User: An arginine stands out among the mostly nonpolar residues of this site on the anti-sigma factor antagonist from Mycobacteriales.

Target: MTADESGLGPQHFDVIVEWRDQDVVLSVSGELDLVTAPDLSESVALVLEKSPSAVVIDLSDVGFLASAGMSLLASTHQQLGGTAGFAVVADGPATGRPLTLVGLDEVFGIYATVDEALVAIHAGRS

Starting minibinder: ESSIKDAAKELEKQMEKFAKENPTEESKLQYKFFKRLYKRFEENPDDEEILIILILFFYDFLKSN

Co-folded model of the target and the binder:
């Protein structure tokens, strides 16, 4: 019976992978930081082995986005290098605002919903 | 005090120094992100959300290093 030690313990970090034909959506929940970013990185690596046409990282349920998470998003975009469409879904004050303030909206598309992200990727690739 | 701006300037110096002494892809990105964030703070110093994000970013930097 391992109890979490704080009662307000670490958020249940999770990554749920959903394929939509040739597109993949990675839905992240919890806190995305130095401790959890490697788990997302691993999930990204696994989906990239399948050569998706589009990769969407959905941060809608992420309650905190640290610089390590931002770095992972930037690195993922760079790794794809245009071989797949890439977008991030971020529609909350914990994710969308920090991403815009640090300038990542100039690097990749940031959208309010997964559907908007996929429409944008398919309409104007890159 | 009206020293919040001075504190943010000092944080920028610390992050620049760290990136120069530890030139990894991560540290370069951290410094780049912080510079952009600090510029937003200078442009909107009354926006408390920007200040909170700046403080949290620095806290994350200290915890990581």
């Amino acid at each position: 019976m391992t109890a979490d030690e704080s009662g307000l313990g670490p958020q249940h970090f999770d990554v749920i992978v959903e394929w939509r034909d040739q597109d993949v959506v990675l839905s992240v929940s919890g806190e995305l930081d130095l401790v959890t970013a490697p788990d997302l990185s691993e999930s990204v690596a696994l989906v990239l082995e399948k050569s998706p046409s589009a990769v969407v990282i959905d941060l809608s349920d992420v309650g905190f986005l640290a610089s390590a998470g931002m770095s992972l998003l930037a690195s993922t975009h760079q790794q794809l290098g245009g071989t797949a469409g890439f977008a991030v879904v971020a529609d909350g004050p914990a994710t969308g605002r920090p991403l815009t303030l640090v300038g990542l909206d100039e690097v990749f598309g940031i959208y309010a919903t997964v559907d908007e992200a996929l429409v944008a990727i398919h309409a104007g690739r890159s | 005090e009206s020293s919040i701006k001075d504190a943010a300037k000092e944080l920028e110096k610390q992050m620049e120094k760290f990136a120069k002494e530890n030139p990894t892809e991560e540290s370069k990105l951290q410094y780049k992100f912080f510079k952009r964030l600090y510029k937003r703070f200078e442009e909107n110093p009354d926006d408390e959300e920007i200040l909170i994000i700046l403080i949290l970013f620095f806290y994350d930097f200290l915890k990581s290093n």

How do they fit together?

Model: The structures are modelled rather than measured, so every effect on binding is a prediction. Binder helices 2 and 3 set F33, L37, I50 and I53 against a hydrophobic patch formed by the target's M70, P98, L101, V102 and L104. Binder D47 and E49 form salt bridges with that arginine, R97, while Q30 and D60 hydrogen-bond to target S67.

User: What happens when the binder takes R40Q and F57V?

Model: The modelled interaction gets weaker. In the parent sequence, R40 on helix 2 rests against target L101, and F57 on helix 3 against target S67. The mutant has no reliable placement, so its contacts cannot show which change matters.

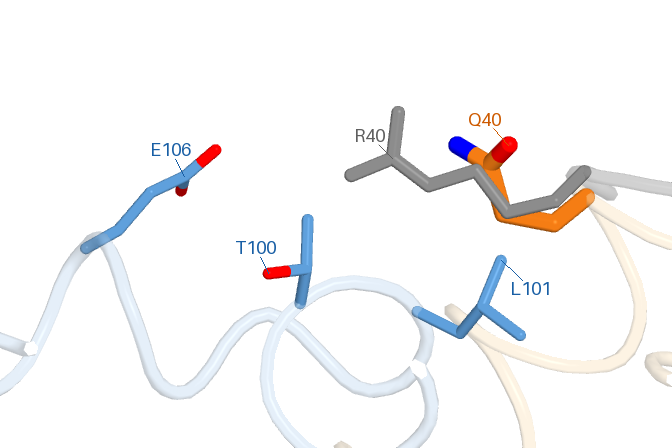
R40Q is shown with the old side chain gray, the new one orange, and target T100, L101 and E106 blue. Throughout, dashed lines are the polar contacts of just the one model drawn; a bond that most other predictions lack is treated as absent in the text.

User: And F33Y with E49R?

Model: This pair makes the modelled interaction much weaker. F33 on helix 2 lies against target M70, V102 and L104, and E49 on helix 3 pairs with target R97. A hydroxyl could be awkward among nonpolar groups, and arginine could repel R97, but the mutant's position is too uncertain to tell.

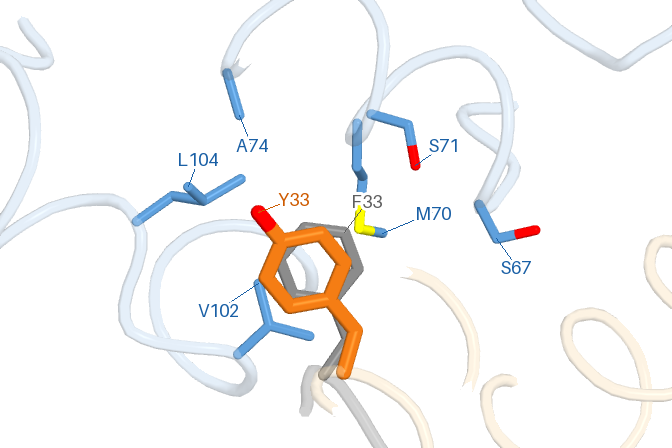
F33Y is shown near target M70, V102 and L104.

User: What about E10A and F33W?

Model: The modelled interaction gets stronger, and both changes enter the parent sequence. W33 keeps the phenylalanine's contacts and extends to target S67 and S71. Binder E26 also gains a hydrogen bond to S71, and L37 reaches target V102. Position 10 on helix 1 has no steady contact either way, so the broader ring is a plausible explanation, though it is not tested alone.

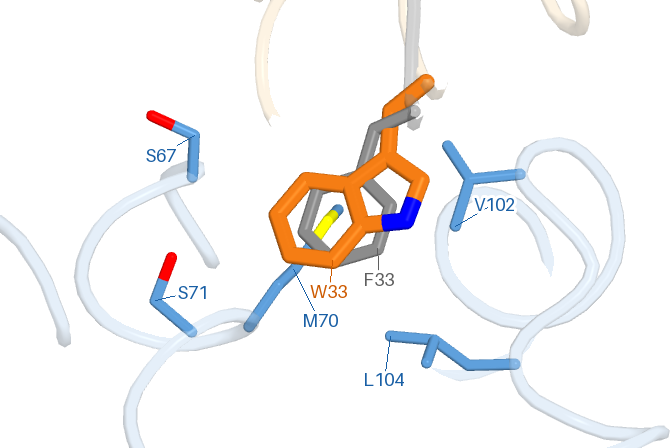
F33W appears with target S67, M70, S71, V102 and L104.

User: How do L56F and S64A fare on helix 3?

Model: They leave the modelled interaction much weaker. Binder L56 normally meets target F64, while binder S64 just grazes target L34. Phenylalanine might crowd the target's ring, but no dependable arrangement emerges to support that.

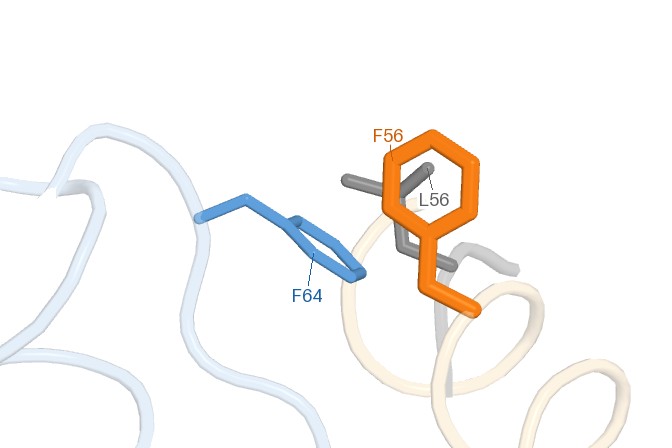
L56F is shown beside target F64.

User: What does I53F do by itself?

Model: The modelled interaction becomes far weaker. From helix 3, I53 fits against target R97, P98 and L101. The mutant cannot be placed confidently, which suggests that a large, flat ring suits this spot poorly.

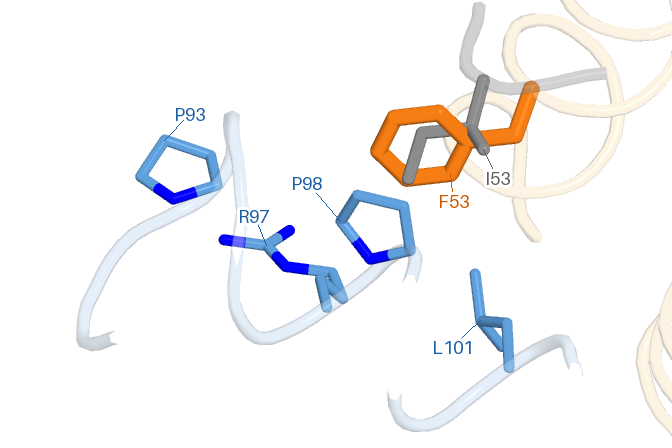
I53F appears with target P93, R97, P98 and L101.

User: And E49W?

Model: It gives a much weaker modelled interaction, with no clear binding position. Tryptophan cannot replace the glutamate's salt bridge to target R97, and its bulk may add to the cost.

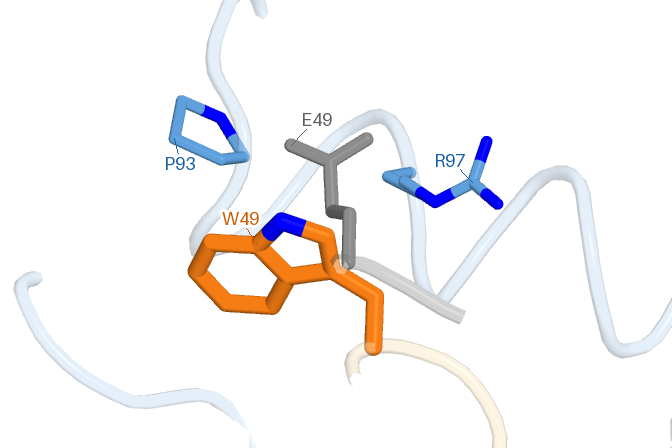
E49W is shown near target P93 and R97.

User: What follows from W33L and S64I?

Model: The modelled interaction is far weaker. W33 spans target residues from S67 to L104, whereas binder S64 only brushes target L34. Leucine probably covers less of that surface, but the new contacts are unresolved and either change could contribute.

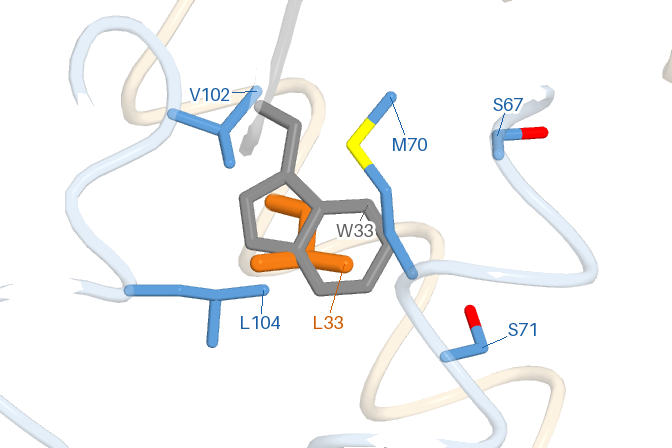
W33L appears with target S67, M70, S71, V102 and L104.

User: How about E49Y?

Model: Tyrosine makes the modelled interaction much weaker and leaves the docking uncertain. It is polar but normally uncharged, so the likely loss is again the charge pairing with target R97.

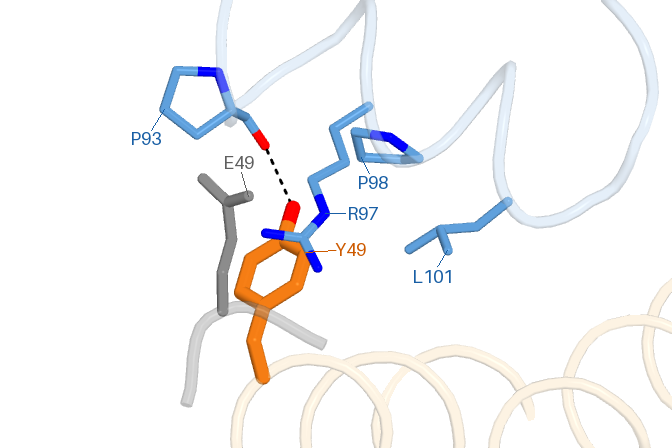
E49Y is shown with target P93, R97, P98 and L101.

User: What does R36N do on helix 2?

Model: The modelled interaction grows stronger, and N36 is carried forward. R36 lies against target V102 and forms a salt bridge with target E106. Asparagine gives up the bridge, keeps the V102 contact and hydrogen-bonds to that residue's backbone. A short side chain tied to the backbone may be worth more here than a flexible charge pair.

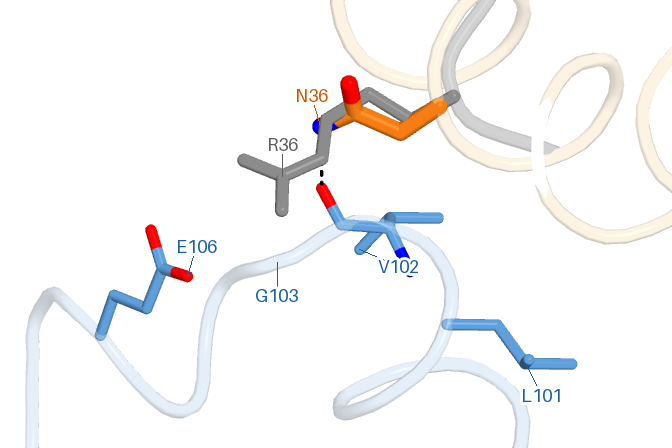
R36N appears with target L101, V102, G103 and E106.

User: And I53M?

Model: The modelled interaction gets much weaker. The parent's contacts with target R97, P98 and L101 give way to an uncertain fit. Methionine is hydrophobic, as is phenylalanine, so isoleucine's compact, branched shape seems to matter.

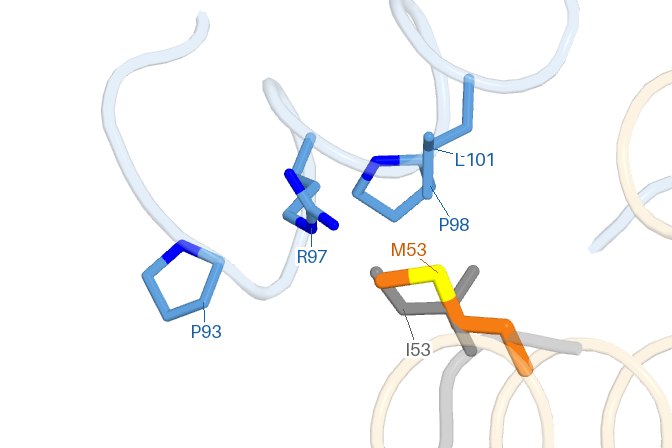
I53M is shown near target P93, R97, P98 and L101.

User: What if E43K accompanies I53M?

Model: Again the modelled interaction is much weaker than the parent's, with no trustworthy placement. E43 on helix 2 has no steady target contact, and reversing its charge does not make up for replacing I53.

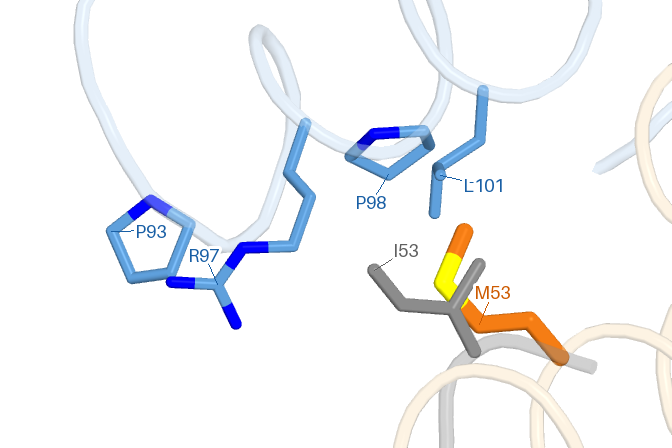
I53M in the double mutant appears with target R97, P98 and L101.

User: What about Q30R and N36D on helix 2?

Model: Together they make the modelled interaction far weaker. R30 trades the hydrogen bond to target S67 for one to S71 and lies against both serines. D36 loses hold of target V102, perhaps because aspartate lacks asparagine's hydrogen-bond donor. The binder shifts, and its K63 gains a salt bridge to target D33, but W33 leaves target S67, I50 leaves target L101, and E26 touches S71 without hydrogen-bonding.

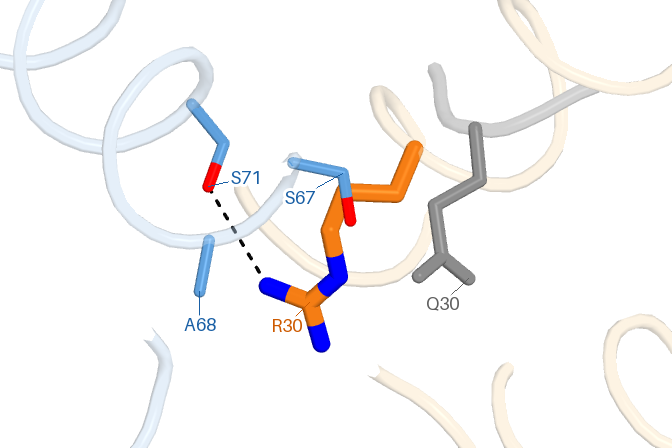
Q30R is shown with target S67, A68 and S71.

User: How do D60E and S64T fare on helix 3?

Model: A much weaker modelled interaction results. D60 sits against target A66 and hydrogen-bonds to the backbone and side chain of S67, while binder S64 skims target L34. Glutamate's extra length could spoil those bonds, though this mutant's geometry is unresolved.

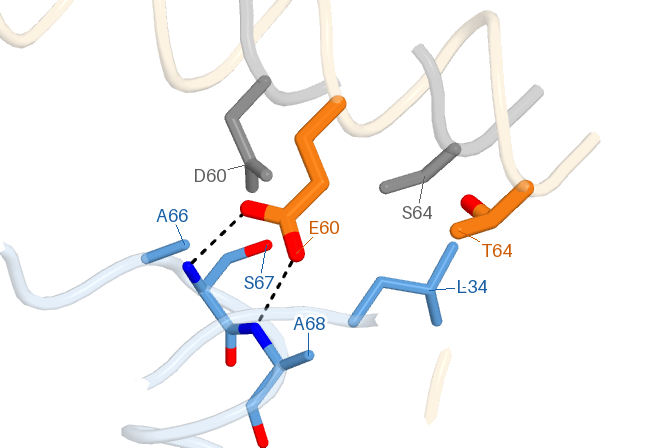
D60E and S64T appear with target L34, A66, S67 and A68.

User: And D60E with W33M?

Model: The modelled interaction gets weaker. M33 retains target M70, S71, V102 and L104, and E60 retains A66, but both lose S67. Binder E26 also loses its hydrogen bond to S71. New contacts from binder L29 to target S71 and A74, and from F57 to target V102, apparently do not compensate.

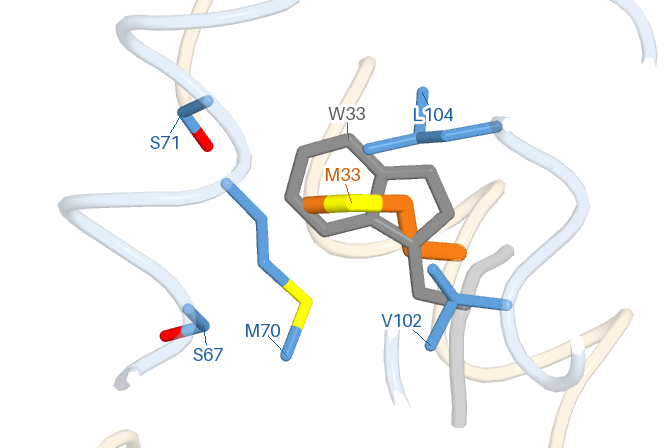
W33M is shown among target S67, M70, S71, V102 and L104.

User: What comes of E26D and F57L?

Model: The modelled interaction turns much weaker. E26 on helix 2 hydrogen-bonds to target S71, and F57 leans on target S67. The smaller replacements may fall short of these serines, but without a reliable placement that remains a guess.

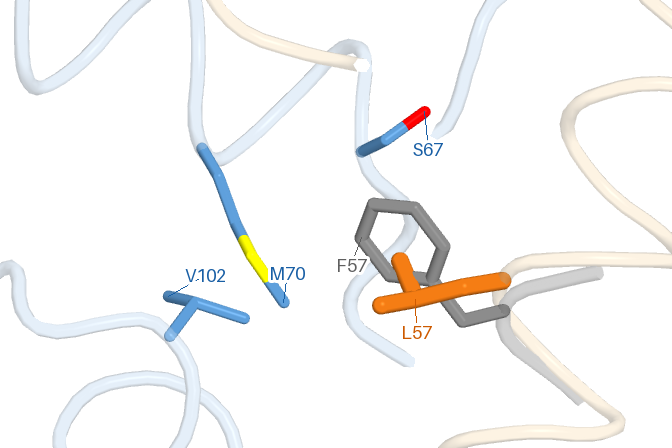
F57L appears with target S67, M70 and V102.

User: What about R40A and E43K?

Model: They make the modelled interaction stronger, and both join the parent sequence. A40 only grazes target L101, where arginine rests against it, and position 43 still has no steady contact. Binder E49 gains target P93, while I53 loses L101. These contacts do not clearly explain the gain, and neither change can be credited alone.

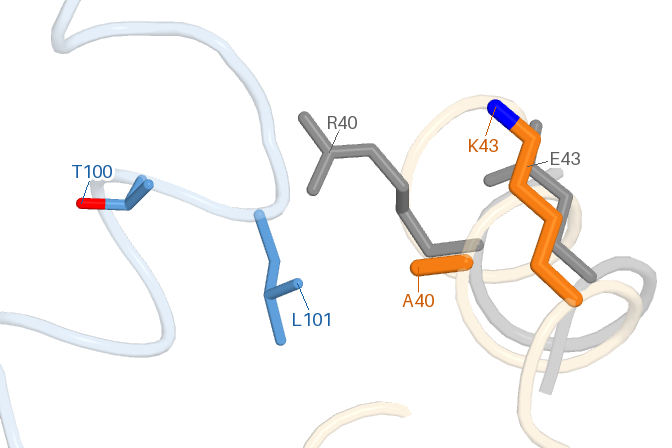
R40A and E43K are shown with target T100 and L101.

User: And L56D with D60E?

Model: The modelled interaction becomes much weaker. D56 still meets target F64, and E60 still meets A66, as their predecessors do. However, binder E26 and Q30 lose their hydrogen bonds to the target serines, and W33 exchanges target S67 for A74. A charge beside the nonpolar F64 ring, the longer glutamate, or both may disturb the fit.

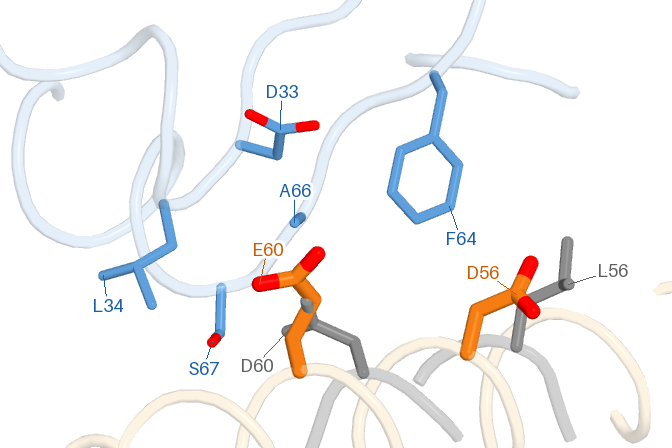
D60E and L56D appear with target L34, F64, A66 and S67.

User: How about L29E and E49D?

Model: With these, the modelled interaction is far weaker. Position 29 on helix 2 goes from no steady contact to a hydrogen bond with target S71, but binder E26 loses its own. D49 keeps the salt bridge to target R97 and loses P93, hinting that reach matters alongside charge.

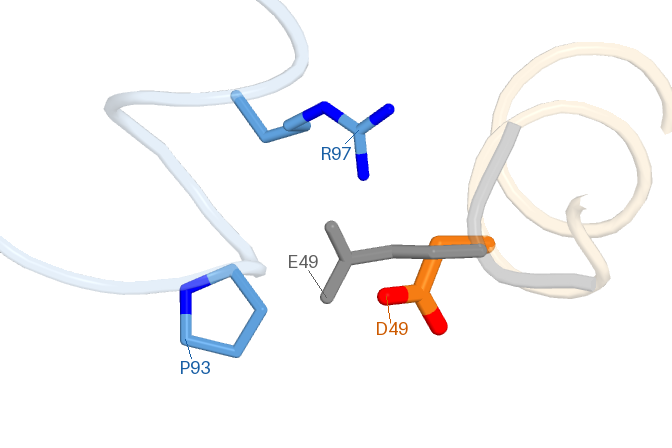
E49D is shown beside target P93 and R97.

User: What does E49F do?

Model: It leaves the modelled interaction much weaker. The ring touches target P93 and R97, but the salt bridge is gone, and binder I50 loses target L101. Nonpolar contact appears to be a poor substitute for the charge pair.

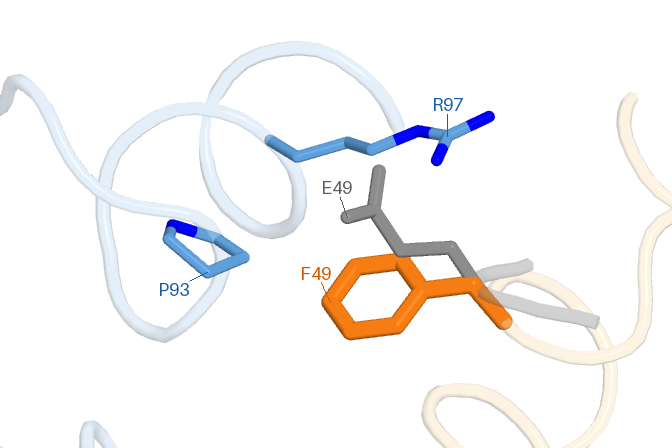
E49F appears with target P93 and R97.

User: Which design comes out best, and what does this target want?

Model: The best carries E10A, F33W, R36N, R40A and E43K. Its modelled interaction is much stronger than the starting design's, and its interface is confidently predicted.

Final binder: ESSIKDAAKALEKQMEKFAKENPTEESKLQYKWFKNLYKAFEKNPDDEEILIILILFFYDFLKSN

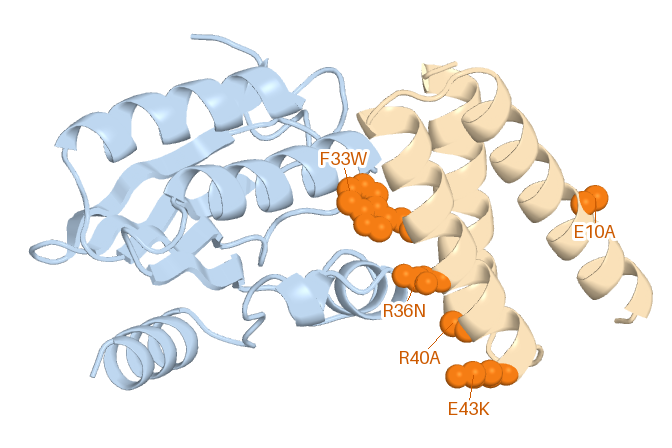
The final complex shows the target in pale blue and the binder in pale orange, with changed side chains as orange spheres.

On binder helix 2, the predictions favor tryptophan at 33 to span the target's serines and hydrophobic patch, and asparagine at 36 to bond with the backbone of target V102. Binder E26 and Q30 supply hydrogen bonds to target S71 and S67, while nonpolar L37 and I50 cover target L101.

Around target R97, they favor an acidic pair, binder D47 and E49, beside a compact isoleucine at 53. Further along helix 3, they favor keeping L56, F57 and D60 against target F64, S67 and A66 respectively, although that evidence comes from paired changes.

The predictions argue most directly against aromatic residues at binder position 49 and against phenylalanine or methionine at 53. Every mutant with glutamate at 60 or a smaller side chain at 57 also has a weaker modelled interaction, so the predictions favor leaving those positions alone.